Designing a minibinder for Helicobacter acyl-CoA thioesterase YbgC

Target sequence: MRCRVYYEDTDSEGVVYHANYLKYCERARSEFFFKQNVLPENEEGVFVIRSIKADFFTPASLGQVLEIRTQIKELRKVFVVLFQEIYCIQNASLEPMKPFKVFASEIKFGFVNRSTYSPIAIPKLFKELLNAI

Starting binder: GRFMSAALLDIISHAPSRFLLSLRQDDANVVTLTFRPENAAEALERMKARADEFNASGSDRRFTLETREEDGNVVVVIREEPR

Every structure and outcome here is a computed prediction, judged at the binding interface rather than measured.

In the first round, is the binder mutation Arg24→Gln predicted to weaken or strengthen the grip on the target? It weakens it, so the starting design remains the baseline. Arg24, on the binder's first strand, forms a salt bridge with the target's Asp55 and a hydrogen bond to the backbone of its Ala54. Neutral glutamine still rests against the target's Lys53 but loses both bonds, which probably explains the setback.

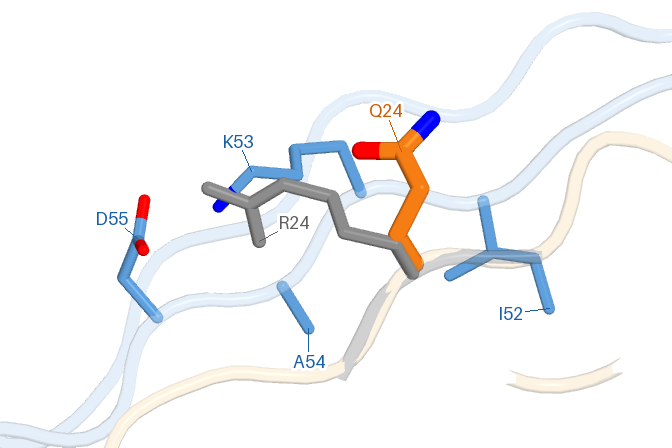
Arg24→Gln near the target's Ile52 to Asp55, with the old side chain gray, the new one orange and target residues blue. These views use one predicted model apiece and draw its polar contacts as dashes; the text follows the consensus of the predictions, so the two can differ.

Would a Leu9→Ala/Ser13→Asn/Ser17→Pro variant lose predicted grip? No, its grip would tighten, and it becomes the baseline. On the first helix, Ala9 only grazes the target, as leucine did. Asn13 turns a glancing contact into hydrogen bonds with the backbone of the target's His18 and Ala19, and leans on its Tyr17. In the following loop, Pro17 trades serine's hold on the target's His18 for contact with its Val15.

The binder's backbone bond to that histidine shifts from Ile12 to Pro16, while Arg18 loses a salt bridge to the target's Glu13 and Arg24 loses its backbone partner. This round alone cannot apportion the credit.

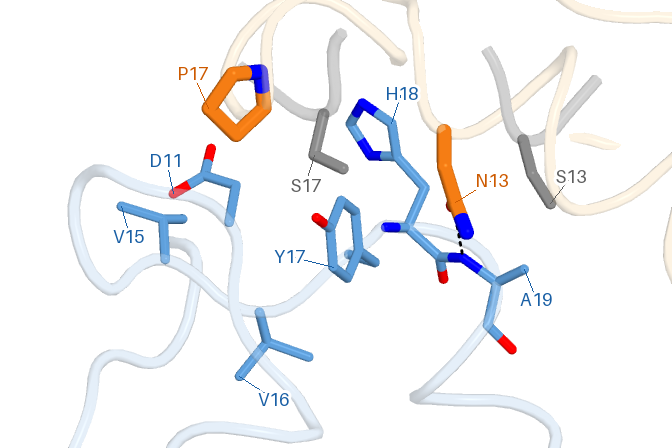
Ser17→Pro and Ser13→Asn beside the target's Asp11 and Val15 to Ala19.

Does Asn13→Phe tend to improve or spoil predicted binding? It spoils it badly and is discarded. The ring lies against the target's His18 and Ala19 but cannot hydrogen-bond to their backbone, and the binder's Leu23 leaves the target's Phe56. Although Arg24 recovers its original bonds, bulk seems a poor substitute for asparagine's amide.

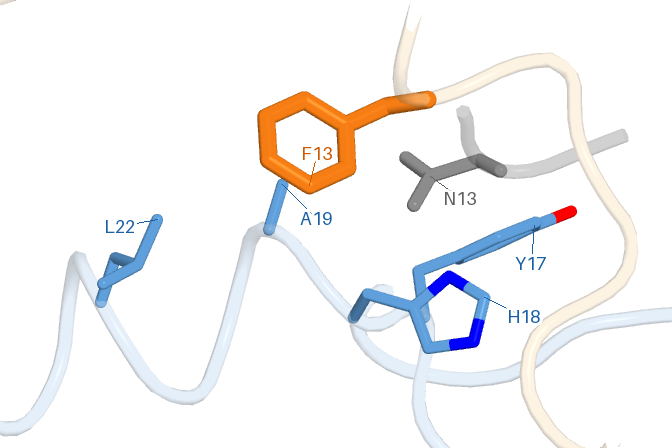
Asn13→Phe beside the target's Tyr17, His18, Ala19 and Leu22.

Does Asn13→Ser weaken or strengthen the modelled grip? It weakens it, despite new contacts from the binder's Arg18, Ser22 and Arg24, so asparagine stays. Serine is polar but merely brushes the target's Tyr17. It is probably too short to reach the backbone groups that asparagine engages.

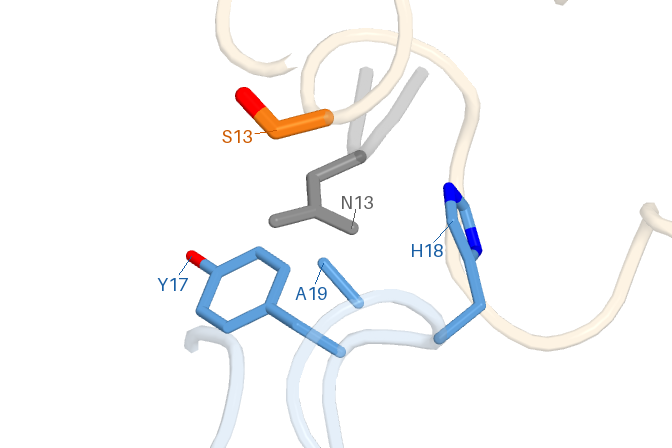
Asn13→Ser beside the target's Tyr17, His18 and Ala19.

If Thr32→Asp were made, would the predicted grip loosen? No, it would tighten, giving a new baseline. Neither residue at this second-strand position has a lasting contact with the target, but the binder's Ser22 now meets the target's Asp55, and its Leu23 meets the target's Ile52. The effect may be indirect, through how the first strand sits.

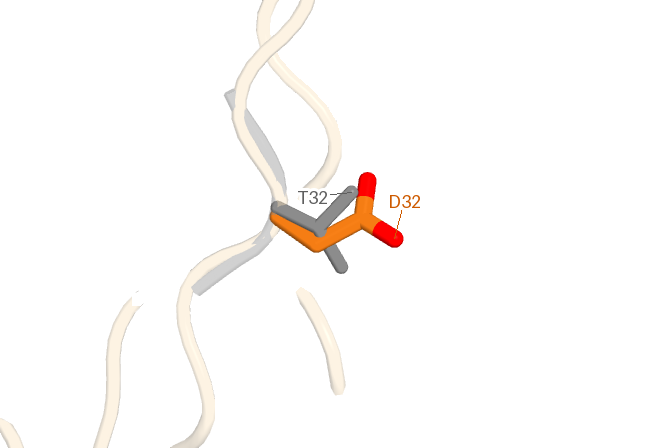
Thr32→Asp, with no target residue near enough to draw.

Is Phe3→Tyr/Asn13→Ile/Leu23→Val expected to improve or spoil binding? It spoils it severely and is dropped. Phe3, in the opening loop, covers the target's strand from Ile49 to Ile52, whereas tyrosine touches only Ile49. Ile13 cannot make asparagine's hydrogen bonds, and the shorter Val23 keeps its backbone pairing but no longer reaches the target's Ile52. The binder's Met4 and Pro16 also lose contacts. Any of these losses could contribute.

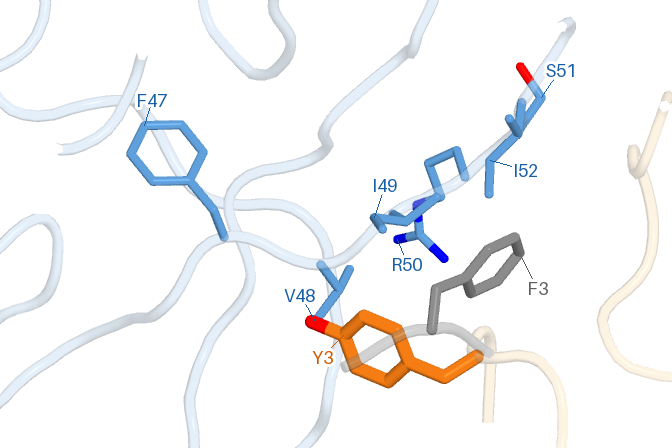
Phe3→Tyr beside the target's Phe47 to Ile52.

Does Phe3→His/Gln25→Arg/Asp26→Glu weaken or strengthen the computed grip? Neither, it is essentially unchanged, and the baseline stands. His3 moves from the target's strand to its Leu22 and Lys23, hydrogen-bonding to its Glu26, while the binder's Met4 loses that leucine. Arg25 keeps the backbone bond to the target's Ile52 and also lies against it, and binder position 26 stays peripheral. Gains and losses may cancel.

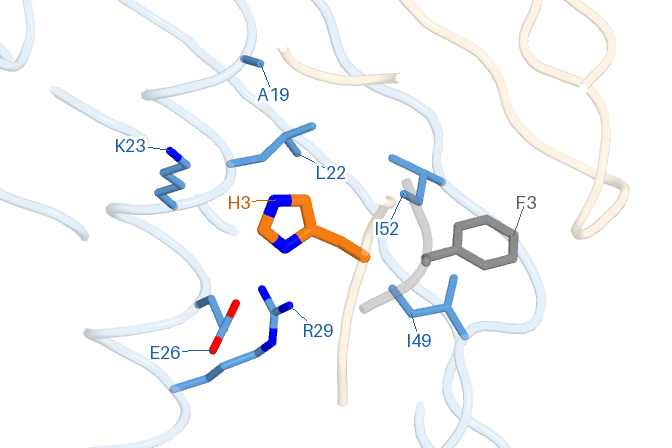
Phe3→His among target residues including Leu22, Lys23, Glu26, Ile49 and Ile52.

Would Arg24→Gln, made on the present baseline, cost predicted grip? No, the grip stays about the same, and the mutation is not kept. Here Arg24 has no salt bridge and sits near the like charge of the target's Lys53, which glutamine simply rests against. Unlike in the first round, there seems to be little to lose.

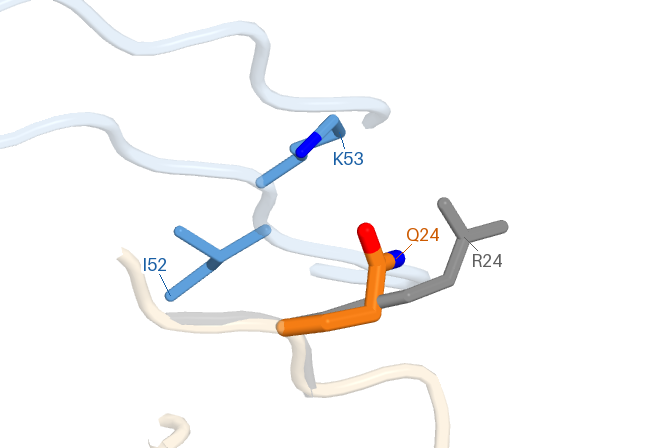
Arg24→Gln beside the target's Ile52 and Lys53.

Does Arg2→Asn/Arg18→Gly/Arg24→Gln tend to improve or spoil modelled binding? It improves it, and all three mutations enter the baseline. Position 2 stays clear of the target. Arg18 only skimmed the target's Val15, His18 and Pro59, whereas Gly18 bonds to that histidine through its backbone, taking over from the binder's Pro16. Gln24 removes the like-charge pairing with the target's Lys53, though Leu23 loses contact with the target's Phe56. Glycine's flexibility may help the loop fit, but its contribution is not isolated.

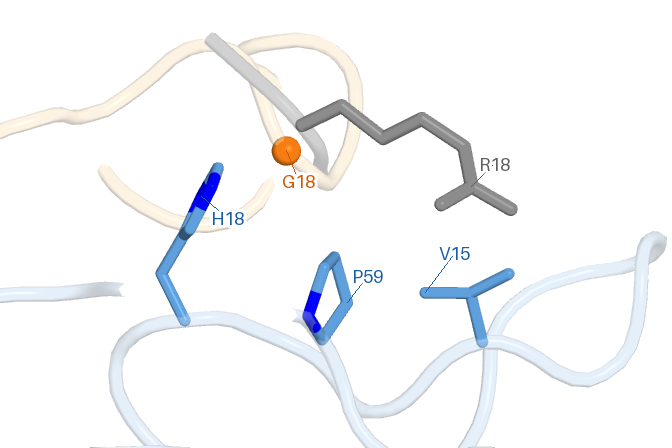
Arg18→Gly near the target's Val15, His18 and Pro59.

Is Phe54→Leu/Glu66→Ser/Arg83→Ser predicted to weaken or strengthen the grip? Neither, so the baseline holds. These positions, in the binder's second helix, third strand and tail, do not engage the target before or after.

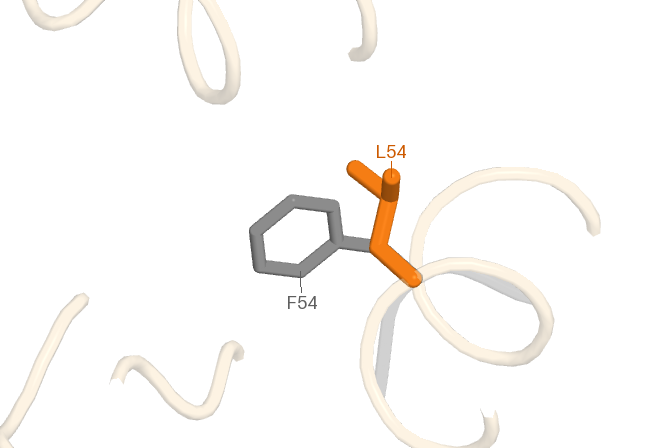
Phe54→Leu, with no target residue within drawing range.

Would an Arg61→Gln variant lose grip in the prediction? No, its grip stays much the same, and it is set aside. The lost charge is on the binder's third strand, where neither side chain has a target partner.

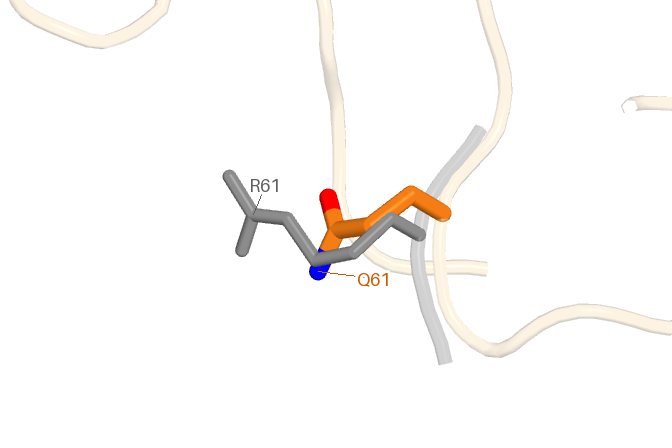
Arg61→Gln, with no target residue close enough to show.

Does Phe3→Leu/Asn13→Ser/Pro17→Ser improve or spoil computed binding? It tends to spoil it and is not adopted. Leu3 keeps most of phenylalanine's footprint but misses the target's Arg50, and the binder's Met4 leaves the target's Leu22. Ser17 hydrogen-bonds to the target's Asp11, which proline only touched. Ser13 forfeits the bonds to the target's backbone and, given the fourth round, is a likely contributor.

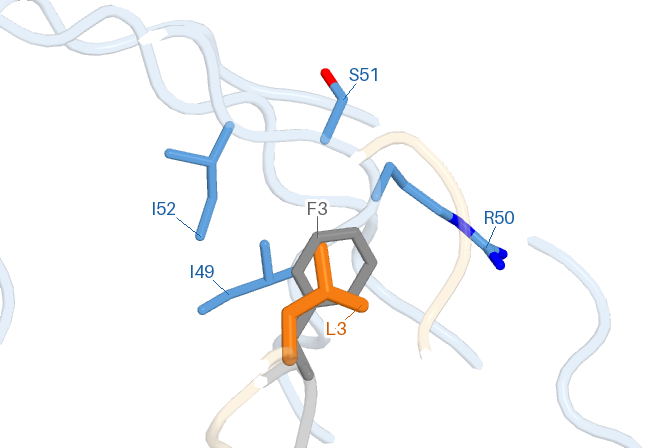
Phe3→Leu beside the target's Ile49 to Ile52.

Does Phe63→Tyr/Asn73→Lys/Val76→Ile weaken or strengthen the expected grip? Neither, and the baseline is retained. Old and new side chains on the binder's third and fourth strands all stay off the interface.

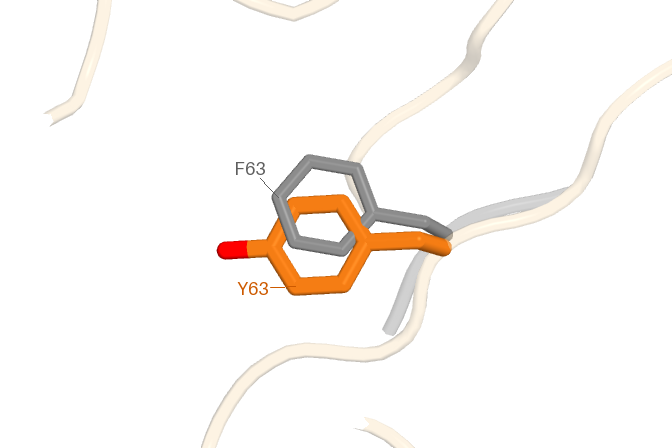
Phe63→Tyr, with no target residue near enough to appear.

If His14→Ala/Ala28→Pro/Arg61→Gln were made, would the modelled grip loosen? No, it would stay about level, leaving the baseline in place. None of these positions holds the target directly. The binder's Phe3 shifts from the target's Arg50 and Ser51 toward its Leu22, apparently an even trade.

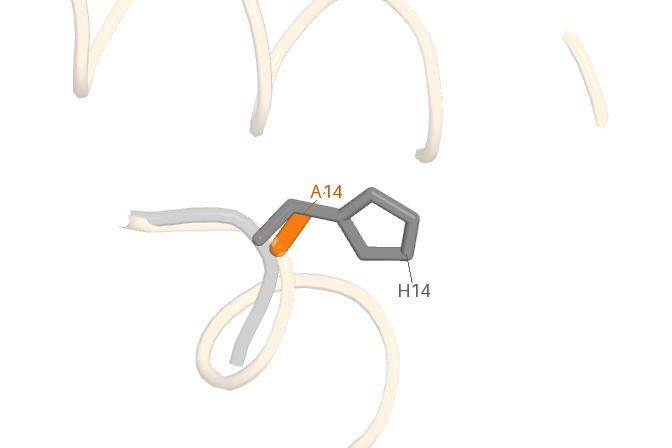
His14→Ala, with no target residue close enough to draw.

Is Ile12→Ser/Pro16→Ala/Gln24→Leu predicted to improve or spoil binding? It spoils it by a wide margin and is discarded. Ser12 gains a backbone bond to the target's His18, but Ala16 loses proline's light touch there and the binder's Gly18 loses its bond. Leu24 settles against the target's Lys53, while the binder's Leu23 swaps the target's Ile52 for Phe56 and Met4 loses its contact. Removing a helix hydrophobe and a rigid proline together may unsettle the loop.

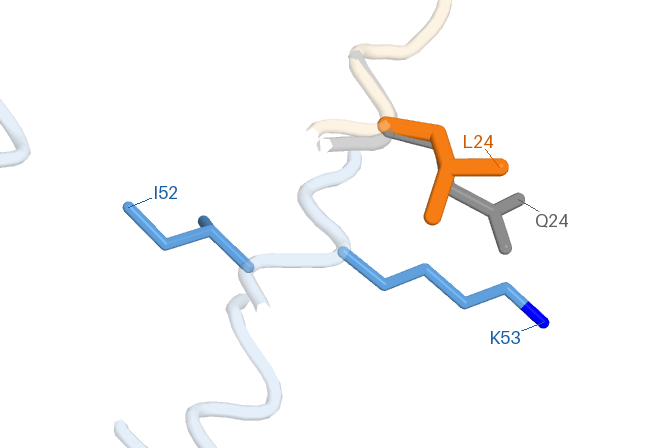
Gln24→Leu beside the target's Ile52 and Lys53.

Does Pro17→Ser weaken or strengthen the predicted grip? Neither, and proline stays. Proline rests on the target's Asp11 and Val15, while serine keeps the valine contact and hydrogen-bonds to the aspartate. Either appears adequate, which points away from this mutation as the cause of the twelfth round's decline.

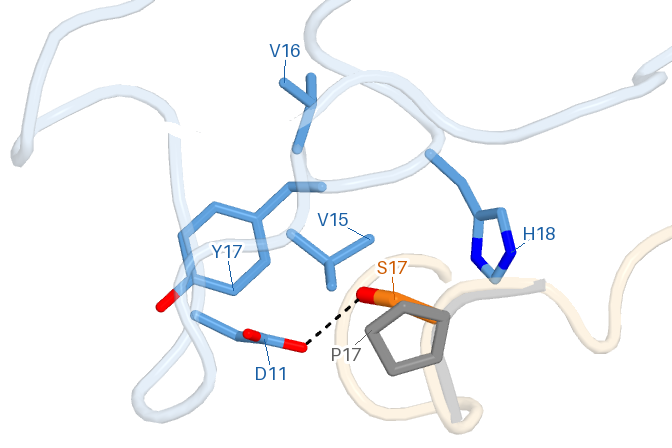
Pro17→Ser beside the target's Asp11 and Val15 to His18.

Would Asn13→Ser on this baseline lose computed grip? Yes, the grip would loosen, so asparagine is kept. Serine still meets the target's Tyr17 but gives up contact with its Ala19 and the backbone bonds to its His18 and Ala19. No other contact changes, strengthening the inference that the amide's reach matters.

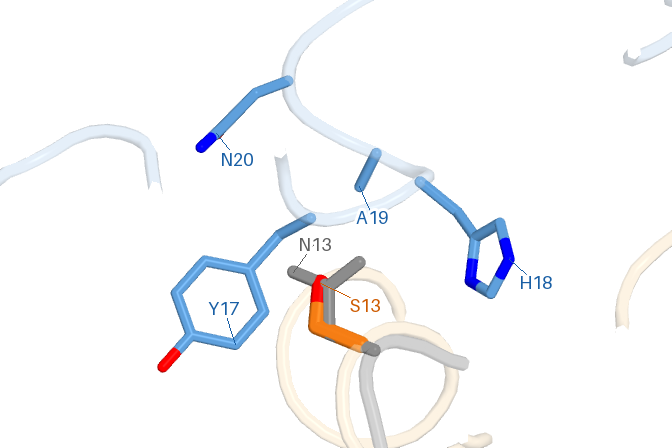
Asn13→Ser beside the target's Tyr17 to Asn20.

Does Ala15→Asn/Pro16→Ala/Gly18→Ser tend to improve or spoil predicted binding? It spoils it, and the baseline stands. In this binder loop, Asn15 gains a hydrogen bond to the target's His18, Ala16 grazes it as proline did, and Ser18 loses glycine's backbone bond to it. Gln24 also gains a bond to the target's Ile52 backbone. The new bonds do not compensate, perhaps because proline and glycine help shape the loop.

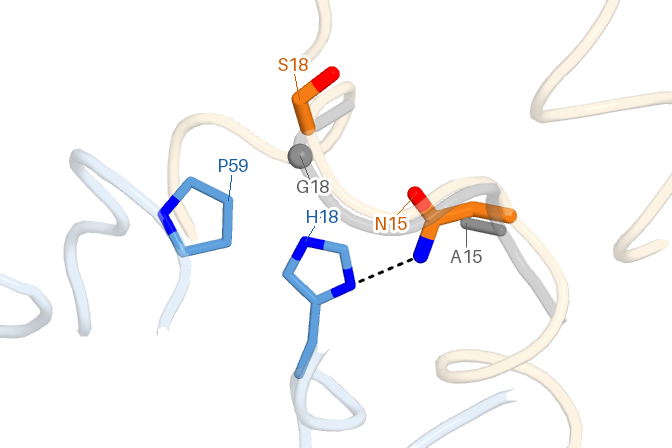
Gly18→Ser and Ala15→Asn near the target's His18 and Pro59.

Is Glu45→Arg expected to weaken or strengthen the grip? Neither, and it is not carried forward. The charge reversal lies on the binder's second helix, where neither residue engages the target.

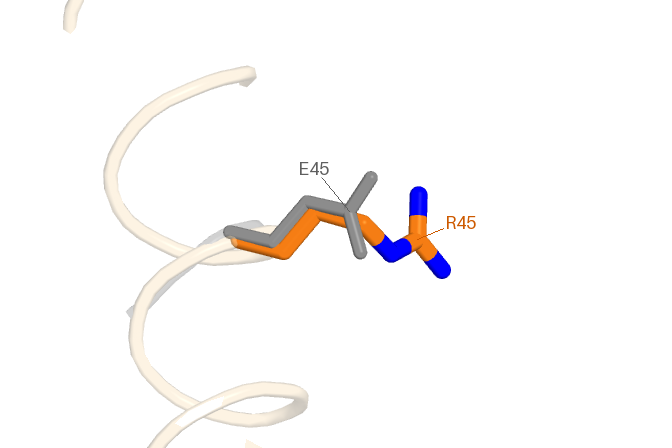
Glu45→Arg, with no target residue within drawing distance.

The best design is the baseline from the ninth round, carrying Arg2→Asn/Leu9→Ala/Ser13→Asn/Ser17→Pro/Arg18→Gly/Arg24→Gln/Thr32→Asp. It is predicted to bind far better than the start, with a confidently modelled interface.

Final binder: GNFMSAALADIINHAPPGFLLSLQQDDANVVDLTFRPENAAEALERMKARADEFNASGSDRRFTLETREEDGNVVVVIREEPR

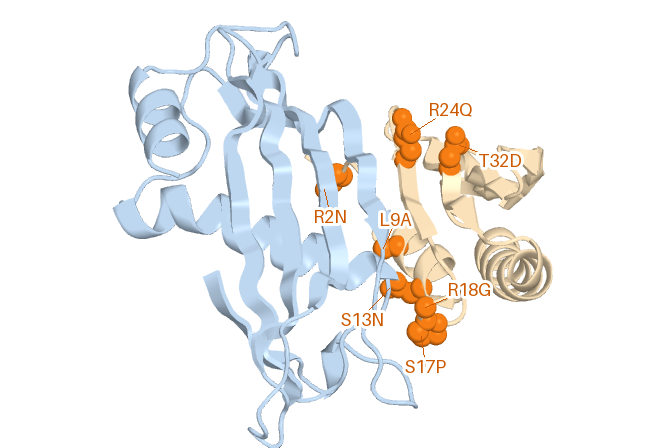
The final complex, with the target pale blue, the binder pale orange and side chains that differ from the start as orange spheres.

The predictions favor a binder that pairs with the target's strand and anchors beside its His18. Binder residues Leu21, Leu23 and Gln25 make backbone bonds to the target's Phe56, Ala54 and Ile52, respectively. Hydrophobic side chains accompany that pairing: Phe3 over the target's Ile49 to Ile52, Met4 on its Leu22, Leu20 against its His18 and Phe56, and Leu23 on its Ile52.

The clearest preference is for asparagine at binder position 13, whose amide reaches the backbone of the target's His18 and Ala19. Proline or serine serves at position 17. Pro16 and Gly18 seem worth keeping, though neither was tested alone. At position 24, arginine is favored while it reaches the target's Asp55, and otherwise glutamine does as well. Asp32 helps without direct contact, but most distant mutations change little. The predictions argue against short or greasy side chains at position 13, and caution against changes that strip hydrophobic cover from the target's strand or disturb the binder loop around its His18.